# Redesigning a Minibinder for an Oxalate-Binding Protein, Edit by Edit

The target is an oxalate-binding protein from an unclassified member of the Oscillospiraceae.

Target sequence: MRCITIESNRAEAAGIKYRSKRKRGLKMTTGQRKTEEKQNLRGGKGVTVFEYLLDEKQLDGRCRMFAKLTVKPHSSIGYHVHQGDSETYYILSGRGVYNDNQEKTYEVKPGDVTYTGSGFGHSVENTGDEDLVFIALIIYSDR

Starting binder: QNMTEAEKRATDRRIFRALRGFFKRNGVEFPNVERLFRLFMRELRAAGVKADEADIRVKFLGFLENKRQGI

In silico complex, binder last:
Amino acid sequence: MRCITIESNRAEAAGIKYRSKRKRGLKMTTGQRKTEEKQNLRGGKGVTVFEYLLDEKQLDGRCRMFAKLTVKPHSSIGYHVHQGDSETYYILSGRGVYNDNQEKTYEVKPGDVTYTGSGFGHSVENTGDEDLVFIALIIYSDR
Amino acid sequence: QNMTEAEKRATDRRIFRALRGFFKRNGVEFPNVERLFRLFMRELRAAGVKADEADIRVKFLGFLENKRQGI
């Protein structure tokens, strides 16, 4: 009796648990996130890979993007100007060259944080032979 | 016009909030960008937003380009 009920309830509970987990979307899981590969992003060189850390519902109209980006060797994100949002990079691995508003360029390395506000521009280039990996956060500037 | 920095920032926030709403309603694949800009200007004027049109155009075009790029 209880064994059958437990197994039947566990299948139903597993279904409920499974449905509850799946219905609430891709919450804080490892290994399976939406990814995209973009070539010549913003007029840059080569390939940048996006791994989205939050979906649109989870971003809740507060942020435009929260993602892990991989700029492949000898690739770049071309220069562009933010309008109505800001962008932060937090560098996880690799090295690159960051152009800050056409006023200053500097090298970035693991642990570094960059910030480009609304009305300002930036670009980044991976000049090396290893992946340049960073977290990118785009926050809306309209609140 | 002698707006304070705080007033300018507040006006910019209004413009960008309006841009988000506008492109959510209209999308980004509209072929006549100048007509789309004229429609947006009409909405801003009706809402009482007072700002330099050249500045609004820079914001509009940049916002549109960024949204078309999908990031």

Structures and binding outcomes alike were computed, the outcomes from how well each predicted interface scored, and none was measured.

## F16L and R20F

The first mutant carried F16L and R20F, both in the binder's helix 1, and its predicted affinity was far lower than the starting design's, so the template stayed unchanged. Phe16 had rested against the target's Gln83 and Gly84. Arg20 had hydrogen-bonded to the backbone of Gly61, touched Tyr140 and formed a salt bridge with Asp142. The model could not place either new side chain reliably. Phe20 has no charge to offer Asp142, a likely part of the problem, but the two edits can't be separated.

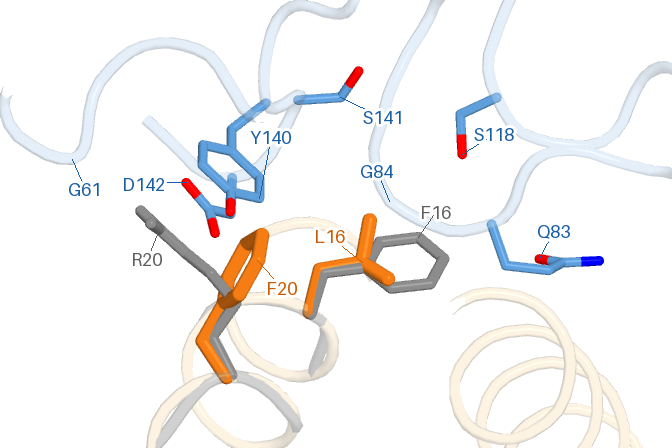
F16L and R20F laid onto the earlier design's pose, with the old side chains in gray, the new ones in orange and target residues including Gln83, Gly84, Tyr140 and Asp142 in blue. Only one of the repeated predictions is pictured each time, with dashes for its possible hydrogen bonds; the text counts only contacts that most of the models share.

## K67L and I71V

K67L, in helix 3, and I71V, in the loop at the binder's C-terminal end, together made a better predicted binder, and both were carried into the template. Lys67 had no steady partner, and Leu67 gained only a glancing contact with the target's Arg64. Ile71 had sat against Leu41 and Phe50; Val71 kept both and added Arg42 and His80. Its backbone still hydrogen-bonded to Arg64, and now to His82 as well. The wider contacts of Val71 may explain the gain, though neither edit was tested alone.

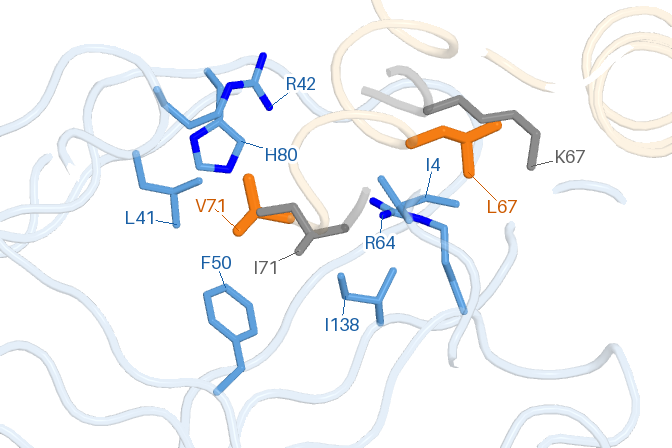
K67L and I71V beside the target's Leu41, Arg42, Phe50, Arg64 and His80.

## F16S

Returning to helix 1, F16S alone was strongly disfavored by the calculation, and the template kept Phe16. The aromatic ring had covered the target's Gln83 and Gly84. Serine made only slight contact with Gly84 and Asp142. A small, polar side chain probably leaves too much of this surface uncovered.

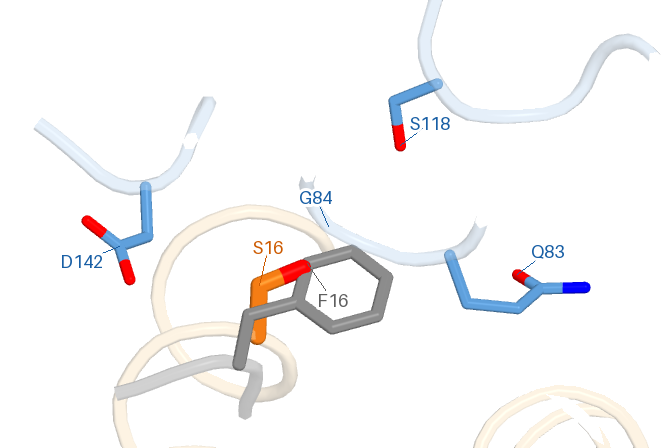
F16S near the target's Gln83, Gly84 and Asp142.

## E65S

The E65S mutant, edited in helix 3, was predicted to bind about as well as the template, and the edit was not kept. Glu65 had only brushed the target's Arg42, whereas Ser65 hydrogen-bonded to it. Nearby, the binder's Asn66 and Gln69 also gained contacts with Arg42. Those additions did not register as a gain, and the contacts don't say why.

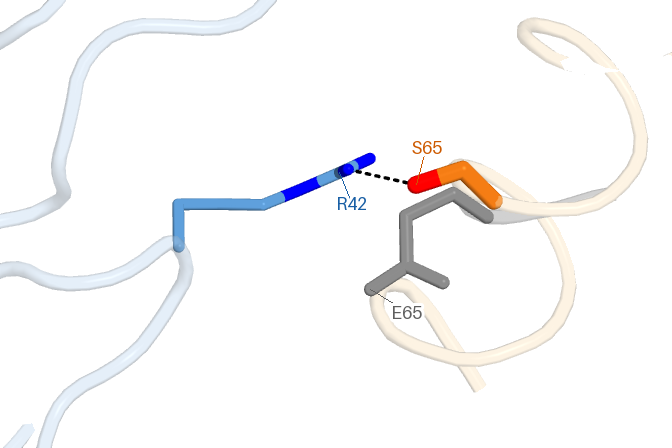
E65S facing the target's Arg42.

## F16L and K59Q

Pairing F16L in helix 1 with K59Q in helix 3 gave a far poorer predicted binder, and neither edit was adopted. Leu16 kept Gly84 but lost Gln83, while Gln59 gave up a marginal contact with Gln83. Elsewhere, Arg17 let go of the target's Asp142 and Arg20 lost its hydrogen bond to the backbone of Gly61. New contacts, including a salt bridge from the binder's Lys24 to Asp60, did not make up for this. Leucine's lack of an aromatic ring may matter, but the mutant doesn't isolate it.

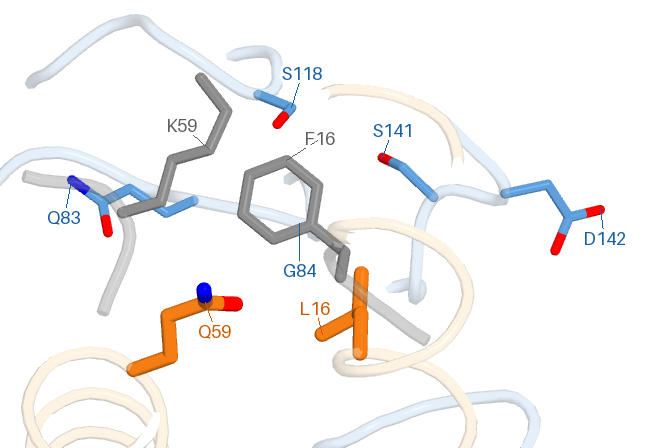
F16L and K59Q with the target's Gln83, Gly84 and Asp142.

## V58H

V58H, in helix 3, left predicted affinity essentially unchanged, and valine stayed in the template. Both side chains made only marginal contact with the target's Gln83. With so little interface at stake, the position probably tolerates the change from a nonpolar side chain to a polar one.

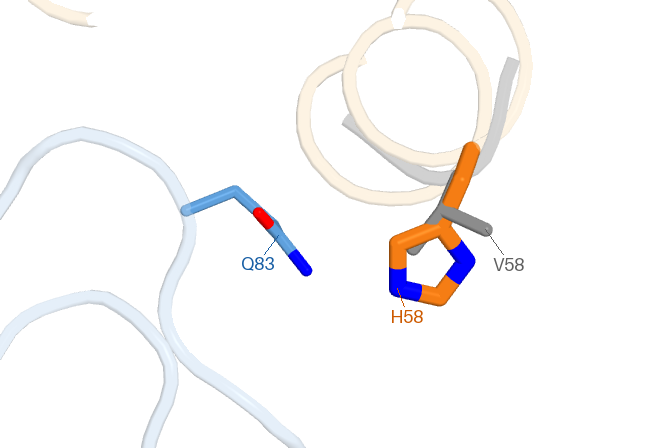
V58H at the edge of the target's Gln83.

## R13S and R20Y

Two helix 1 arginines were replaced in the R13S and R20Y mutant, which fell far below the template in predicted affinity; both arginines stayed. Arg13 had touched the target's Asp142 and Arg143, and Ser13 kept only Asp142. Tyr20 still lay against Gly61 and Tyr140, but the salt bridge to Asp142 and the hydrogen bond to Gly61's backbone were gone. Arg17 also lost its hydrogen bond to the backbone of Asp142. Removing two positive charges beside an acidic residue is a plausible cause, with the blame unassigned between them.

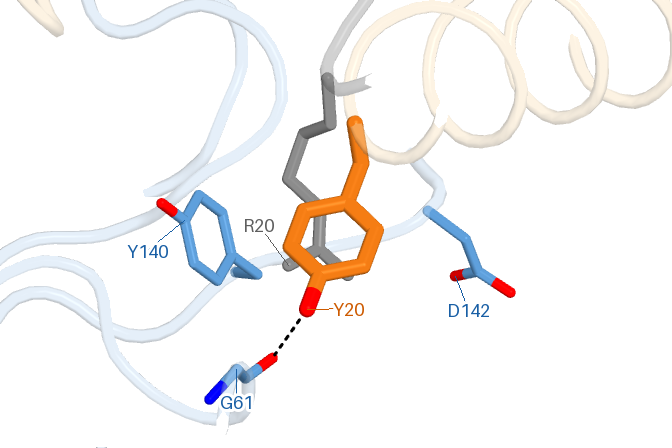
R20Y against the target's Gly61, Tyr140 and Asp142.

## G62A and F63L

In helix 3, G62A and F63L together gave a predicted binder on a par with the template, and neither was carried forward. Ala62 settled more firmly against the target's Gln83 than Gly62 had. Leu63 did the reverse, trading Phe63's contact with Gln83 for faint ones with Gln83 and Asp85. One change may have offset the other, which would fit the flat result.

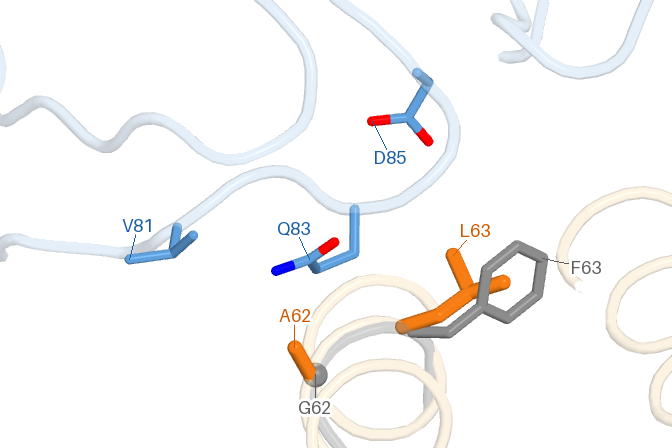
G62A and F63L near the target's Val81, Gln83 and Asp85.

## R13W

With R13W as its only edit, the next mutant was a poorer predicted binder, and Arg13 was retained. Trp13 still met Asp142 and gained Ser141, but it lost Arg143. Arg17, one turn along helix 1, lost its contacts with Asp142, including the hydrogen bond to the backbone. Tryptophan is large but uncharged, so it probably can't replace arginine's attraction to Asp142.

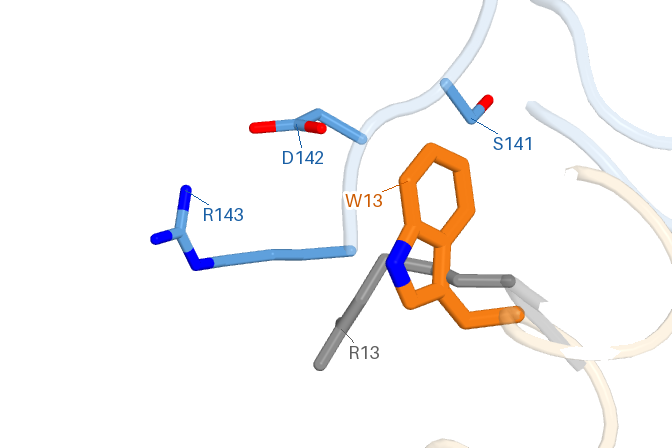
R13W beside the target's Ser141, Asp142 and Arg143.

## Q69L

Q69L, near the end of helix 3, made no real difference to predicted affinity, and the template kept glutamine. The residue's backbone hydrogen bond to the target's Lys38 was unaffected. Leu69 still touched Arg42 but not Leu41, while the binder's Glu65 gained a salt bridge with Arg42. That gain may have balanced what leucine, with no polar group in its side chain, could not offer.

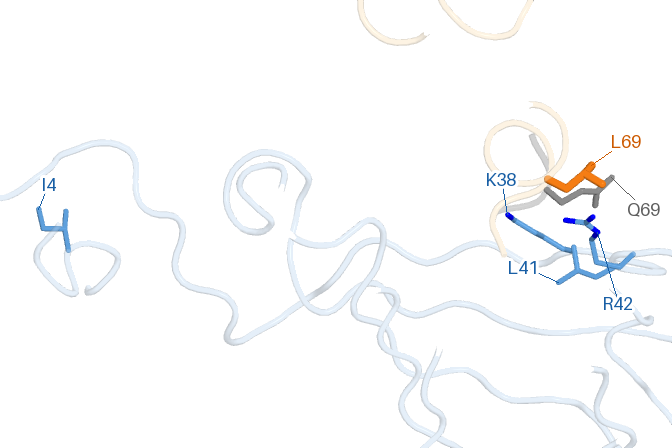
Q69L among the target's Lys38, Leu41 and Arg42.

## R20V

The single edit R20V, in helix 1, cut predicted affinity sharply, so arginine remained. Val20 kept its contact with the target's Tyr140 but had neither the salt bridge to Asp142 nor the hydrogen bond to Gly61's backbone. The binder's Lys24 moved against Gly61 without rescuing the design. A short, nonpolar side chain can touch the tyrosine, but it likely leaves the polar and charged partners unsatisfied.

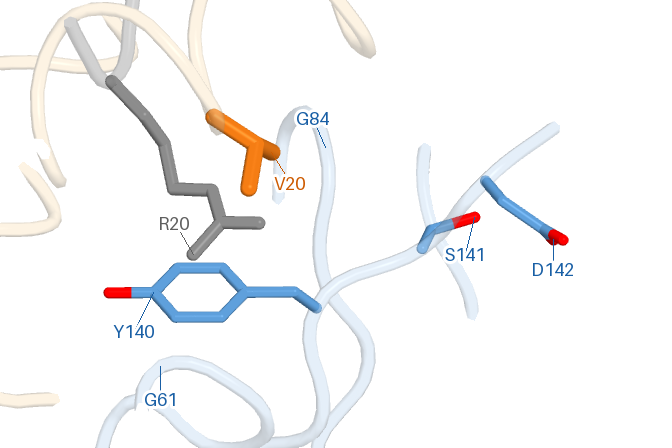
R20V with the target's Gly61, Tyr140 and Asp142.

## Q69D

Q69D was favored by the calculation, and Asp69 joined the template. The backbone hydrogen bond to the target's Lys38 persisted, as did the contact with Arg42, now strengthened by a salt bridge. Glu65 formed a salt bridge with Arg42 too. Contact with Leu41 was lost, as was Val71's with Phe50. Negative charge opposite a target arginine is the likeliest source of the improvement.

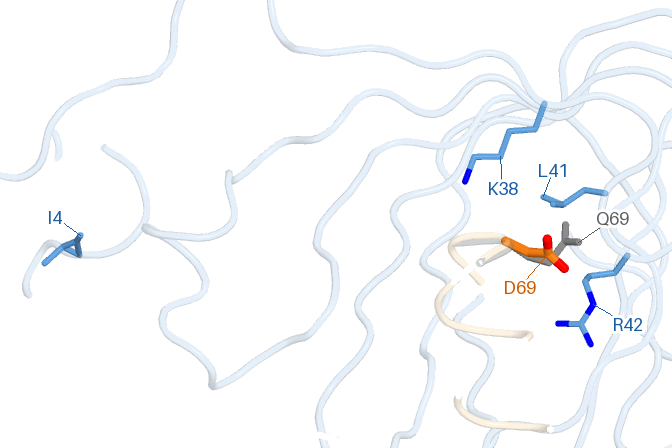
Q69D reaching the target's Arg42, with Lys38 and Leu41 nearby.

## R17N and K59S

Combining R17N in helix 1 with K59S in helix 3 produced a much poorer predicted binder, and both edits were dropped. Arg17 had gripped Asp142 through side-chain contact and a hydrogen bond to its backbone; Asn17 hardly reached it. Ser59 lost Lys59's marginal contact with Gln83. The whole binder also shifted, costing Phe63 its place on Gln83 and Glu65 its salt bridge with Arg42. Asparagine's shorter, uncharged side chain may have loosened this end, though the pairing leaves that open.

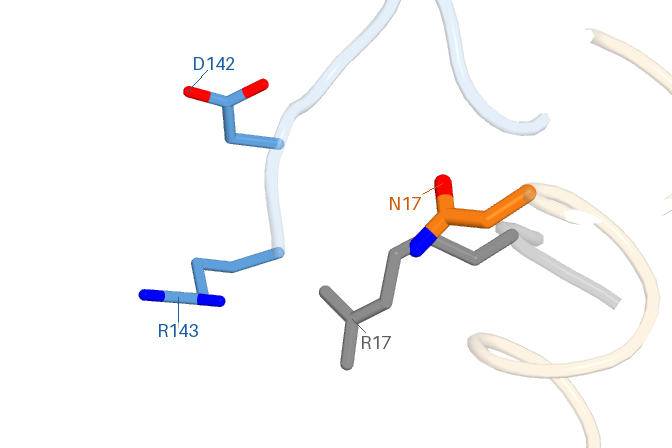
R17N near the target's Asp142 and Arg143.

## R13Q and F16T

Another helix 1 pair, R13Q and F16T, was strongly disfavored, leaving the template as it was. Gln13 held no steady contact where Arg13 had met Asp142 and Arg143. Thr16 kept Gly84 but not Gln83. The likely losses are positive charge at one position and aromatic bulk at the other, in proportions this mutant can't reveal.

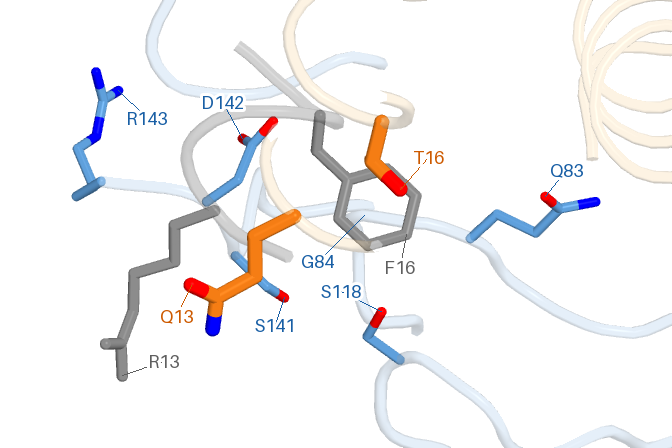
R13Q and F16T with the target's Gln83, Gly84, Asp142 and Arg143.

## R20N and E65D

R20N in helix 1 and E65D in helix 3 together brought a large drop in predicted affinity, and neither was kept. In the template, Arg20 bridged to Asp142 and Glu65 to Arg42. The model could not position either replacement with confidence, so there are no new contacts to compare. Asparagine does lack the charge needed to pair with Asp142, which may be part of the cause.

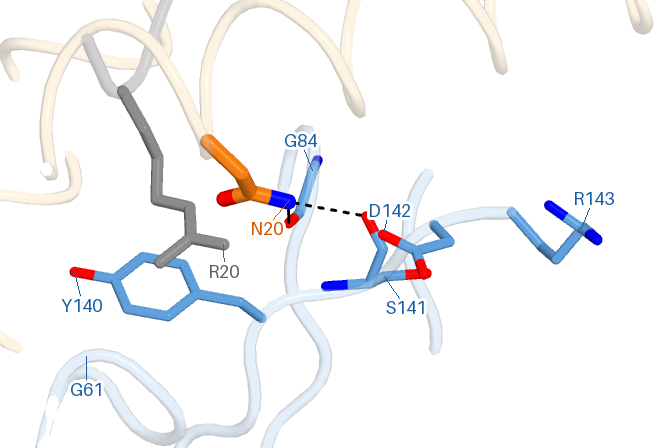
R20N near the target's Gly61, Tyr140 and Asp142.

## R20K and F63W

The mutant with R20K in helix 1 and F63W in helix 3 was a far poorer predicted binder, and the template kept both original residues. Lys20 reproduced every listed contact of Arg20, including the salt bridge with Asp142. Trp63 left Gln83 for Gly84 and Tyr140. Further off, Asn66 lost its hydrogen bond to Val81's backbone, and Val71's backbone swapped Arg64 for Arg42. Tryptophan's extra bulk may have disturbed the fit, but lysine can't be cleared.

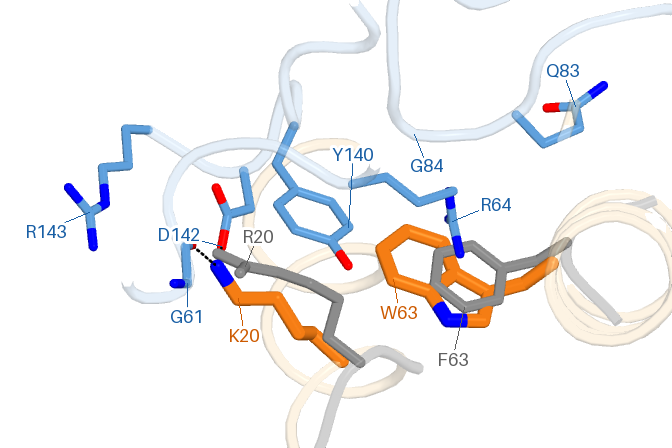
R20K and F63W among the target's Gly61, Gln83, Gly84, Tyr140 and Asp142.

## R17N and F63I

R17N returned, this time with F63I in helix 3, and the pair lowered predicted affinity; neither entered the template. Asn17 had no steady contact with the target, while Ile63 stayed on Gln83 as Phe63 had. Arg20 also lost its salt bridge with Asp142 and turned from Gly61's backbone to Gly84's. The contacts point toward the lost arginine at 17 more than the change at 63, without proving it.

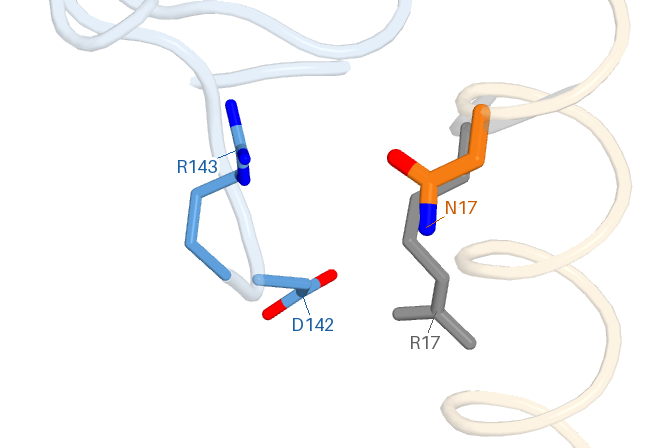
R17N beside the target's Asp142 and Arg143.

## R20E and D69H

R20E in helix 1 and D69H in helix 3 made a far poorer predicted binder, and both were rejected. Arg20 and Asp69 had each paired with an oppositely charged target residue, Asp142 and Arg42 respectively. Neither new side chain found a dependable position in the model. Glu20 would put negative charge near Asp142, a probable source of repulsion, though the share owed to His69 is unknown.

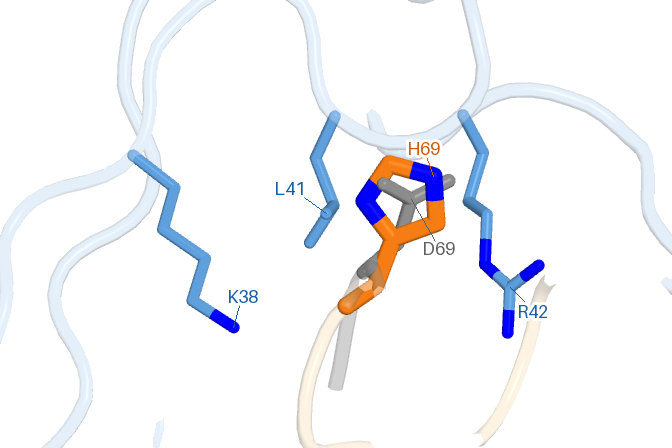
D69H near the target's Lys38, Leu41 and Arg42.

## F63Y and V71T

F63Y in helix 3 and V71T in the C-terminal loop gave higher predicted affinity as a pair, and both were taken into the template. Tyr63 kept Phe63's contact with the target's Gln83. Thr71 held on to Leu41, Arg42 and His80, kept its backbone hydrogen bond to Arg64, and added a hydrogen bond to Arg42. That extra polar contact may account for the gain, but the edits were not separated.

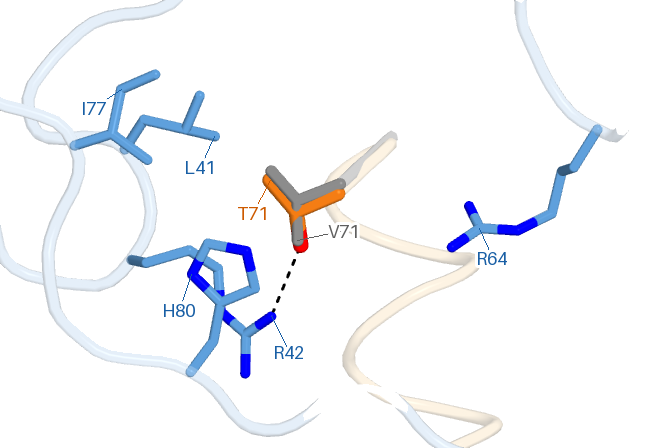
V71T with the target's Leu41, Arg42, Arg64 and His80.

## The final design

The best design overall is this last template, carrying K67L, Q69D, F63Y and position 71 changed from isoleucine through valine to threonine. Its predicted affinity is far higher than the starting design's, and its modelled interface is confident.

Final binder: QNMTEAEKRATDRRIFRALRGFFKRNGVEFPNVERLFRLFMRELRAAGVKADEADIRVKFLGYLENLRDGT

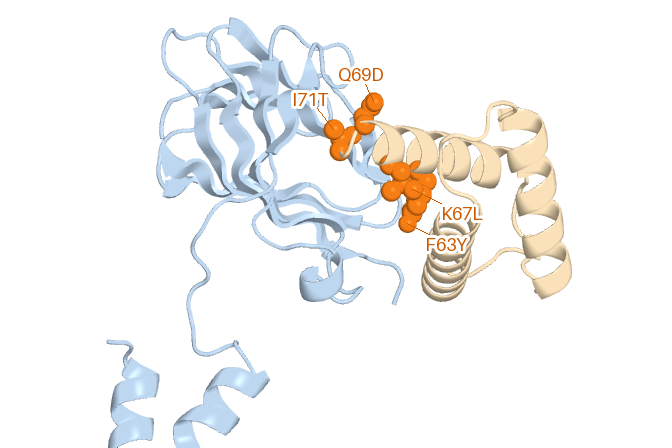
The whole final complex, with the target in pale blue, the binder in pale orange and the side chains that differ from the start as orange spheres.

## What this target wants from a binder

The predictions favor a binder that matches charge at two places on the target. At Asp142, they favor arginine on helix 1. Position 20 is the clearest case: valine alone was far worse, and no replacement there came out ahead, although lysine kept the contacts and was tested only alongside F63W. Arginine also looks best at 13, where tryptophan alone did worse. At 17 the case is weaker, since asparagine always came with a second edit.

Between those arginines, position 16 calls for phenylalanine against Gln83 and Gly84. Serine alone was far worse, and leucine and threonine fared badly in company. Small or non-aromatic side chains are best avoided here.

The second charged spot is Arg42, where aspartate at 69 helped on its own. Glutamate at 65 can join it, though serine there cost nothing before Asp69 was in place. Position 71 suits a modest side chain that touches Leu41, Arg42 and His80, and threonine's added hydrogen bond is promising but unisolated. Position 63 accepts tyrosine on Gln83, while tryptophan is a risk. Position 58, at the margin, seems to matter little.